# Fitting a minibinder to an acidobacterial CHRD domain

The binder covered a patch of strands and loops on a CHRD domain-containing protein from Acidobacteriota. The strands offered valine, isoleucine, histidine and asparagine side chains and an exposed stretch of backbone, while the loops added prolines and an aspartate. An 80-residue minibinder lay across this surface with a five-stranded sheet.

Target sequence: MKRLSVPVVAILLLAAACTKNSTSATTTPATAANPTFTAALSPANEVPPVTNAESGVSGTANITFVTTKDAAGNITSATVTFAVTLGGFPAGSAINIAHIHEGPSTCVCPVVVNTTLGPGDVTVANGLTSFTKTVSAAADVTQRILANPSGFYFNVHSTLNPGGVARGTLVKLG

Starting binder: MSKDFEIEFKSDEKVTFLRIKKGDTTITLQLSKNDEGYYILDFIKDGPKKTEGDEIEVDEEEYEKIKKILRELYELISKL

Predicted complex (target, then binder):
């Protein structure tokens, strides 16, 4: 059995300063802080665009990677944390799944990272919801996202809009 | 320790959800419909080295058949 806990724990401890309020912090010197991306989530970005009662939904996904690298600097593993906030839901709305897809946000493209969100995991109340999920992401997908985030989009699916209620292209923050 | 499958099943009028985990692999199937005539099957495989998934639009007849299949699969796997 290999024990890989020490490097991962140390990285997580360094990231602990990145809570709340905000800003995905990035300003660690040459070993930049955990790469962070945002997606502005809009029903108008859906394919086809959402025109039903959820057309007023909006929100943001903050997506932060923690990577492990080999001596040559190649990513060997990654985890990703999704922090998602959405508002503007009509009464009775439910969200069920959410993913990162590889492709322009104008397509219906393959899933490459699954949040593992499932039905009933989150409550939509007073038109608002938020959730946080941390999952593993494949090393090669992570490298592609870090190299070209605009080639990926985040999509949230609802019961009323099973193909997606709101999506947005990934944009690097610091 | 008779089984190493972890299984989650949820079903209501509009959503049928089956998640099966064995070892480092998770398969998730979600069949959905809405009041506007959309019927969608989401399939996701989370493997140790990559995630793959897609959405397939289905018709009402396919939706009803798949809904029965997912429940039968859940019942079968639950007995392993």

All structures and binding effects were computed, and none was measured. A script chose the mutations, applying each set to the best design so far. Mutated positions always belong to the binder.

## Round 1

Ser32→Phe replaced a strand 3 residue resting on target Pro162, and Lys50→Met a loop residue grazing target Ala138. The predicted result was a loss of affinity. The variant could not be placed reliably, so contacts gave no explanation, though phenylalanine may have been too bulky beside the proline.

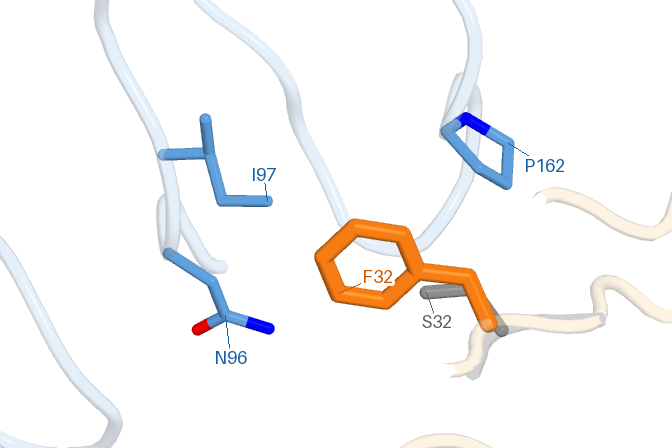
Ser32→Phe, old side chain gray and new orange, with target Asn96, Ile97 and Pro162 in blue. These views use one predicted model apiece and draw its polar contacts as dashes; the text counts only contacts that most of the models share.

## Round 2

Lys10→Gly came with the loop mutations Glu36→Ile and Lys49→Arg. Lys10, on strand 1, had lain against target Pro119, hydrogen-bonded to its backbone and formed a salt bridge with Asp121. Glu36 had hydrogen-bonded to target Asn52, while Lys49 brushed Ala138 and Asp140. With these changes, predicted binding was badly compromised. No dependable pose emerged; glycine presumably left nothing to reach the target's Pro119 loop.

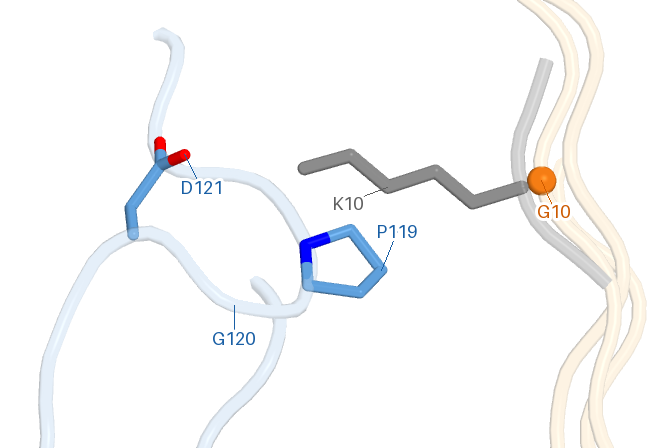
Lys10→Gly laid onto the earlier pose, with target Pro119, Gly120 and Asp121.

## Round 3

Asp46→Asn altered a strand 4 residue hydrogen-bonded to target Asn114, and Thr51→Ile a strand 5 residue against target Val112. The pair was strongly unfavorable for predicted binding, and the modelled complex became uncertain. Both mutations looked modest, but the lost charge or the larger, nonpolar side chain could have mattered.

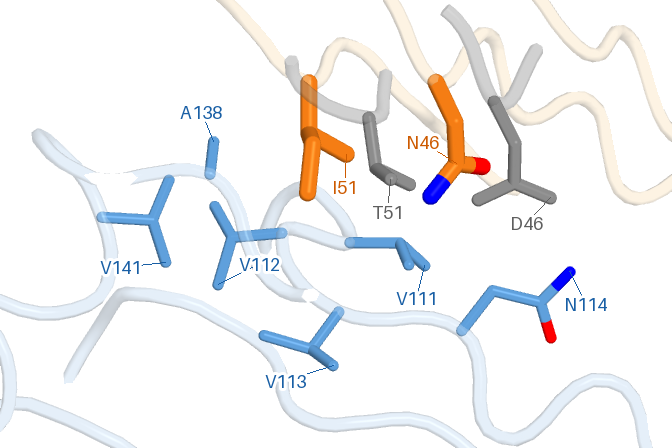
Thr51→Ile and Asp46→Asn, with target Val112, Val113 and Asn114.

## Round 4

Ser32→Lys, Asp42→Gln and Glu55→Gln changed strands 3, 4 and 5. The old residues had respectively touched target Pro162, touched Ile97 and hydrogen-bonded to His157. The variant was predicted to bind much worse than the best design so far. It had no credible placement, perhaps because two side chains grew or because the face became more positive.

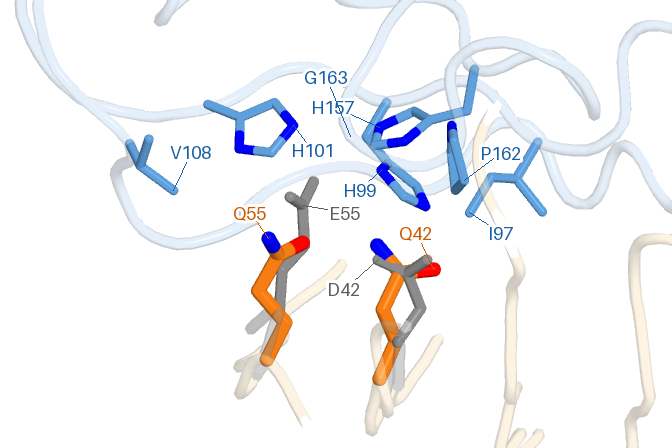
Glu55→Gln and Asp42→Gln laid onto the earlier pose, with target Ile97, His157 and Pro162.

## Round 5

Ile44→Leu changed a strand 4 residue lying on target His99 and Asn114. Gly53→Tyr changed the strand 5 residue whose backbone hydrogen-bonded to that of target Val111. Predicted affinity fell sharply, and the pose was unresolved. Glycine lets backbones approach closely, so a side chain here may have obstructed the strand pairing.

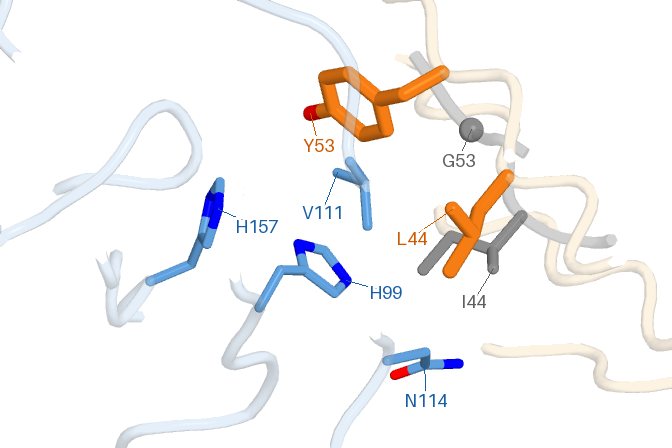
Ile44→Leu and Gly53→Tyr, with target His99, Val111, Asn114 and His157.

## Round 6

Phe17→Leu, Ile44→Val and Gly53→Ser were tried together. Phe17, on strand 2, had covered target Gly118 and Pro119; Ile44 had met His99 and Asn114, and Gly53 had paired with Val111. This combination would probably have weakened binding severely, according to the prediction. Without a trustworthy pose, the three effects could not be separated.

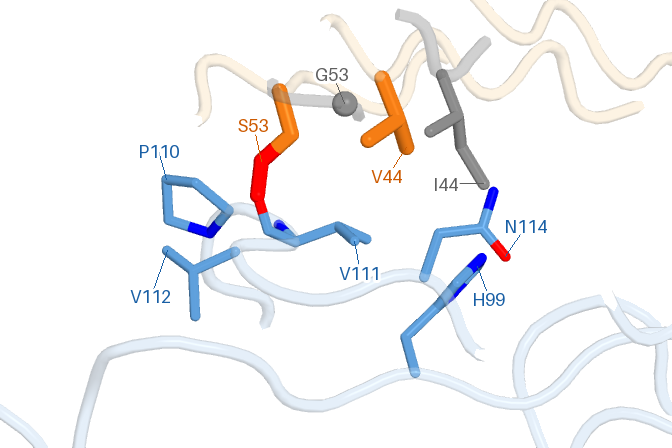
Ile44→Val and Gly53→Ser, with target His99, Val111 and Asn114.

## Round 7

Phe17→Ile replaced the ring over target Gly118 and Pro119, while Lys49→Gln changed a marginal contact with Ala138 and Asp140. The pair was unfavorable for predicted binding, and the binder's position became doubtful. Phe17→Ile seemed the likelier cause, since flat aromatic rings fit well against glycine and proline.

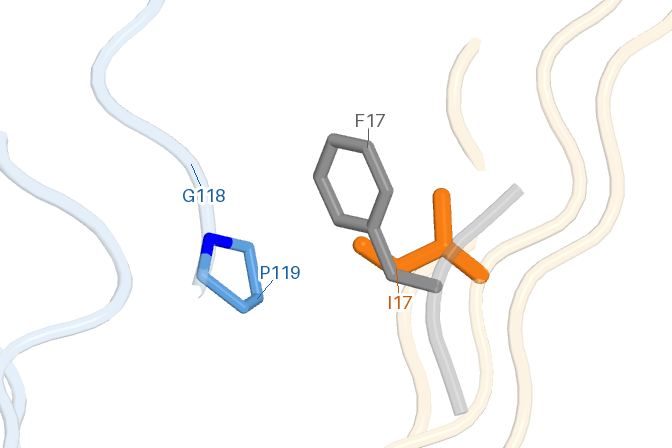
Phe17→Ile, with target Gly118 and Pro119.

## Round 8

Lys10→Arg was combined with Lys22→Tyr and Lys49→Leu. Lys10 had engaged target Pro119 and Asp121, Lys22 on strand 2 had no lasting contact, and Lys49 had skimmed Ala138 and Asp140. In the prediction, this looked like a better binder than the best design so far, and all three mutations were carried forward.

Arg10 kept the packing, backbone hydrogen bond and salt bridge. Tyr22 made no stable contact, Leu49 only grazed target Ala138, and binder Ile44 now also reached target Val111. Arginine's broad, hydrogen-donating tip may have suited the loop, but no mutation was isolated.

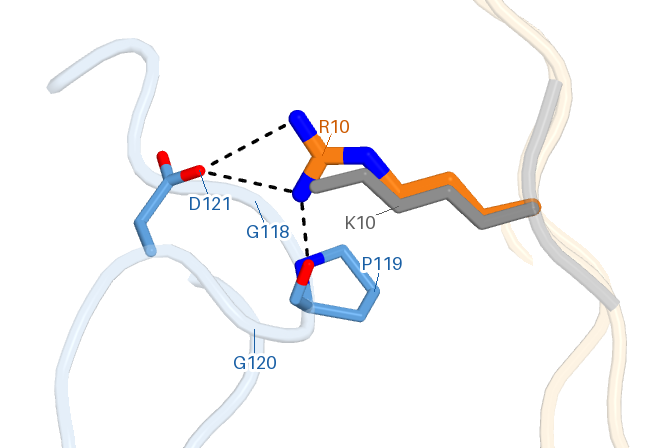
Lys10→Arg, with target Gly118, Pro119, Gly120 and Asp121.

## Round 9

Lys14→Gln changed a loop residue touching target Thr159. Phe17→Met removed the ring over target Gly118 and Pro119, and Asp46→Phe removed the hydrogen-bond partner of Asn114. A large affinity loss was predicted, with no convincing complex. Flexible methionine may have covered the loop poorly, and phenylalanine's side chain could not replace the hydrogen bond.

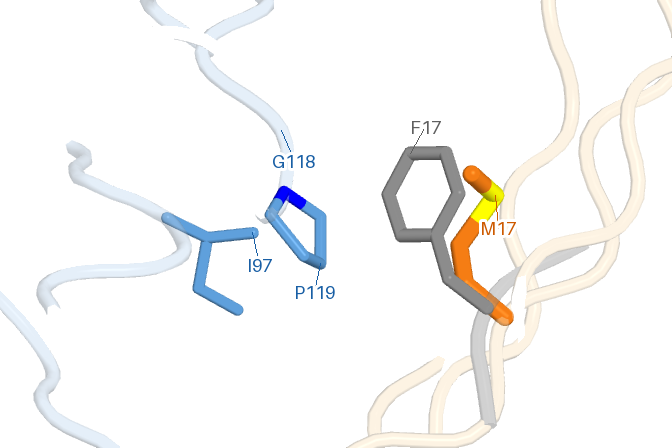
Phe17→Met laid onto the earlier pose, with target Ile97, Gly118 and Pro119.

## Round 10

Arg19→His on strand 2 accompanied Gln30→Asp and Asn34→Ser on strand 3. Arg19 had hydrogen-bonded to the backbone of target Thr116, Gln30 had touched Asn96 and Ile97, and Asn34 had bonded to the Leu160 backbone while touching Pro162. Predicted binding was heavily impaired, and the pose was unreliable. All three replacements were shorter and may have fallen short of their partners.

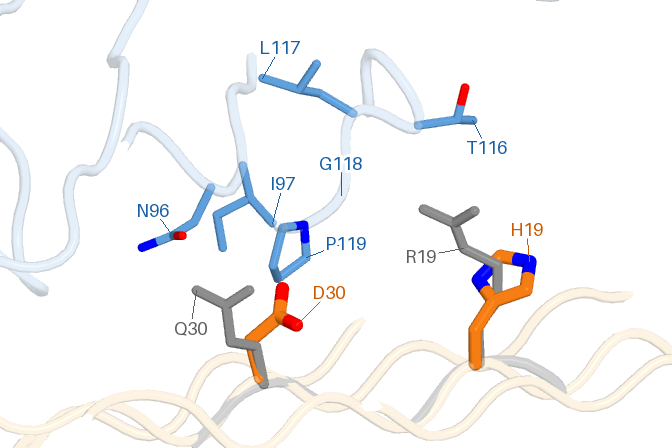
Gln30→Asp and Arg19→His laid onto the earlier pose, with target Asn96, Ile97, Thr116 and Leu117.

## Round 11

Gly53→Glu and Glu55→Gln both fell on strand 5, where Gly53 had paired with target Val111 and Glu55 had touched Val108 and hydrogen-bonded to His157. They were very unfavorable for predicted binding. No clear arrangement emerged, consistent with crowding at position 53, although Glu55→Gln had also featured in round 4.

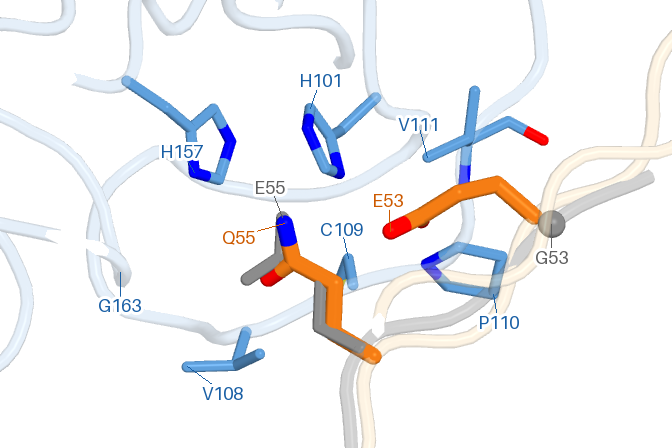
Glu55→Gln and Gly53→Glu laid onto the earlier pose, with target Val108, Val111 and His157.

## Round 12

Lys33→Met on strand 3 and Glu36→Gln altered slight contacts, with target Thr159 and Pro162 and with Asn52 respectively. Thr51→Phe replaced the residue against target Val112. The modelled variant looked far weaker than the best design so far and could not be positioned with confidence. As in round 3, position 51 may have lacked room for a larger side chain.

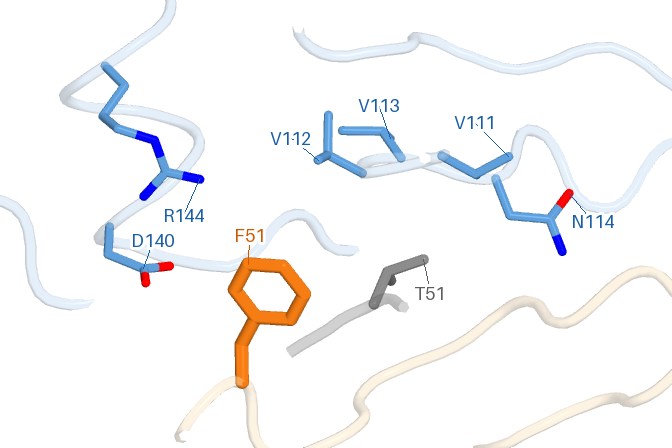
Thr51→Phe laid onto the earlier pose, with target Val111, Val112 and Asn114.

## Round 13

Arg10→Val replaced the partner of target Pro119 and Asp121. Glu36→Tyr and, on strand 5, Glu52→Val changed residues skimming target Asn52 and Val111 respectively. Predicted affinity dropped steeply, leaving no dependable pose. Like glycine, valine at position 10 lacked the reach and polar tip that the loop seemed to need.

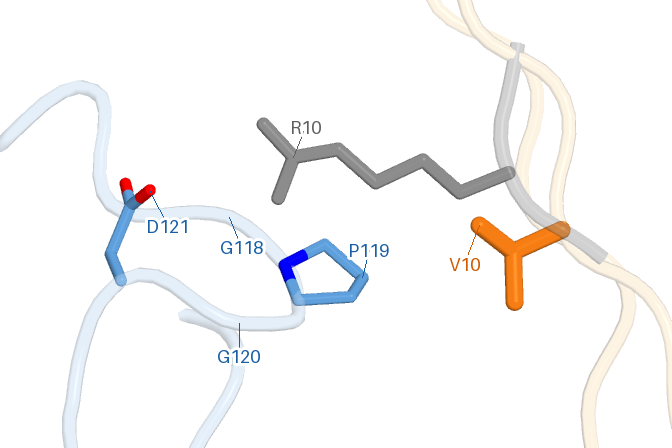
Arg10→Val, with target Pro119, Gly120 and Asp121.

## Round 14

Arg10→Lys restored the original residue facing target Pro119 and Asp121. Val15→Thr changed a strand 2 residue lying against target Pro119 and Thr159. Together they were expected to compromise binding severely.

Lys10 held on to Pro119 but formed no salt bridge. Thr15 only brushed target Asn96 and Thr159, and binder Ile44 lost target Val111. Exchanging a methyl for a hydroxyl may have spoiled packing against the proline, though the reversion could also have contributed.

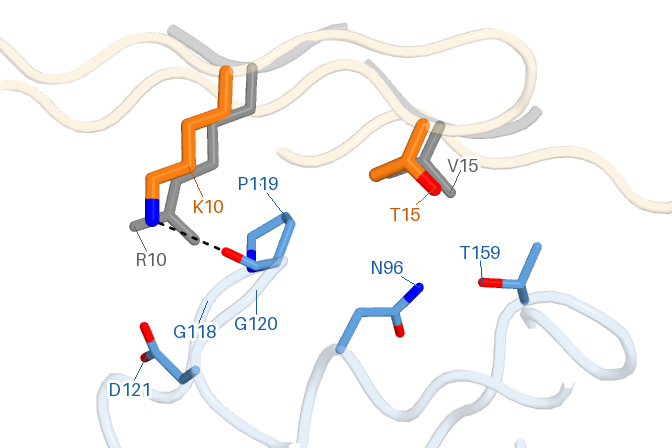
Arg10→Lys and Val15→Thr, with target Asn96, Pro119, Asp121 and Thr159.

## Round 15

Ile44→Val, Thr51→Ala and Gly53→Ser all faced one target strand. Ile44 had touched its Val111 and Asn114 as well as nearby His99, Thr51 had touched Val112, and Gly53 had paired with Val111. The set was highly unfavorable for predicted binding, and the placement was uncertain. Even serine may have crowded position 53, while alanine offered less packing surface.

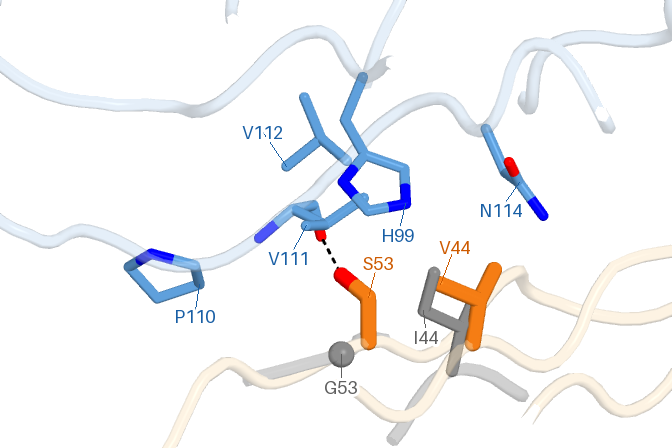
Ile44→Val and Gly53→Ser, with target His99, Val111, Val112 and Asn114.

## Round 16

Gln30→Tyr replaced the residue against target Asn96 and Ile97, and Ile44→Val trimmed the one against His99, Val111 and Asn114. The variant was predicted to bind far better than the best design so far, and both mutations were kept.

Tyr30 retained its neighbours and added a hydrogen bond to target Asn96, while Val44 preserved isoleucine's contacts. Tyrosine plausibly suited a mixed site, offering a ring to Ile97 and hydrogen bonding to Asn96, though neither mutation was tested alone. Valine's success here cast suspicion on its companions in rounds 6 and 15, especially the shared Gly53→Ser.

The predicted gain came despite losses. Binder Arg10 gave up its salt bridge to Asp121, Asn34 its hydrogen bond to Leu160, and Glu55 its bond to His157. Binder Glu8 also approached the like-charged target Asp121.

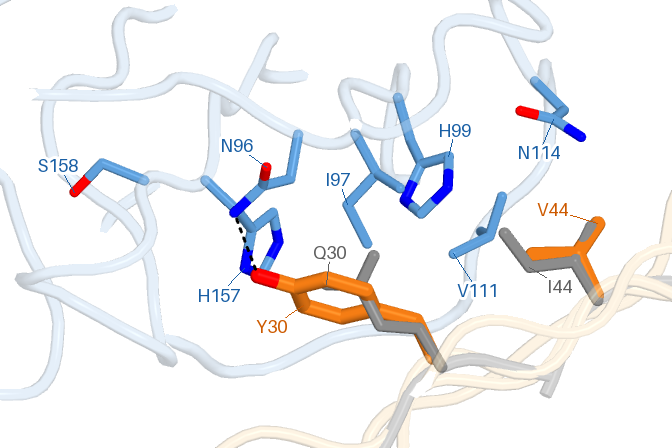
Gln30→Tyr and Ile44→Val, the old binder laid onto the new pose, with target Asn96, Ile97, His99, Val111 and Asn114.

## Round 17

Arg19→Tyr, Tyr30→Phe and Val44→Tyr were introduced together. Arg19 had hydrogen-bonded to the backbone of target Thr116 and Leu117, Tyr30 had engaged Asn96 and Ile97, and Val44 had met His99, Val111 and Asn114. The prediction was a large loss of affinity.

The binder shifted, and Tyr19 found no lasting partner. Phe30 touched target Asn96, Ile97 and Pro119 but lost the hydrogen bond. Tyr44 bonded to target His99 and touched Asn114 but left Val111. Binder Arg10 regained its salt bridge, Val15 its Pro119 contact and Asn34 its Leu160 bond, while Glu8 moved away from Asp121. These recoveries apparently could not offset the lost hydrogen bonds and added bulk.

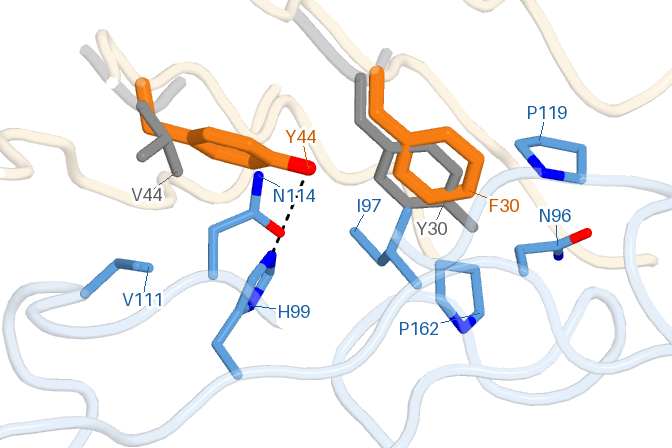
Tyr30→Phe and Val44→Tyr, with target Asn96, Ile97, His99, Val111 and Asn114.

## What the predictions favored

The best design overall came from round 16 and carried Lys10→Arg, Lys22→Tyr, Gln30→Tyr, Ile44→Val and Lys49→Leu. Its interface was modelled confidently, and its predicted binding far exceeded that of the start.

Final binder: MSKDFEIEFRSDEKVTFLRIKYGDTTITLYLSKNDEGYYILDFVKDGPLKTEGDEIEVDEEEYEKIKKILRELYELISKL

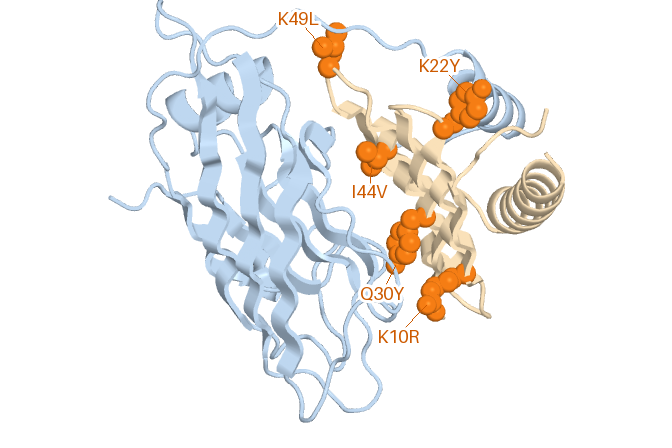
The final complex, target pale blue and binder pale orange, with side chains that differ from the start as orange spheres.

Every round combined mutations, so single-position preferences remained inferences. Along the target's Thr116–Pro119 loop, the predictions favored long hydrogen-bond donors, binder Arg10 and Arg19, reaching the backbone, with aromatic Phe17 over Gly118 and Pro119. In the centre they favored binder Tyr30 against target Asn96 and Ile97, and compact, branched Val44 against His99, Val111 and Asn114.

At the target's strand edge, they favored binder Gly53 pairing with Val111, Thr51 against Val112, and Asp46 hydrogen-bonding to Asn114. Binder Ser32, Asn34, Tyr38 and Ile40 surrounded target Pro162, while Lys14 and Val15 met Thr159.

The changes to avoid were any side chain at binder position 53, bulk at 32, 44 or 51, short residues at 10, and loss of the ring at 17 or the arginine at 19. The salt bridge to target Asp121 appeared dispensable, and predicted binding seemed to depend more on close fit and well-placed hydrogen bonds.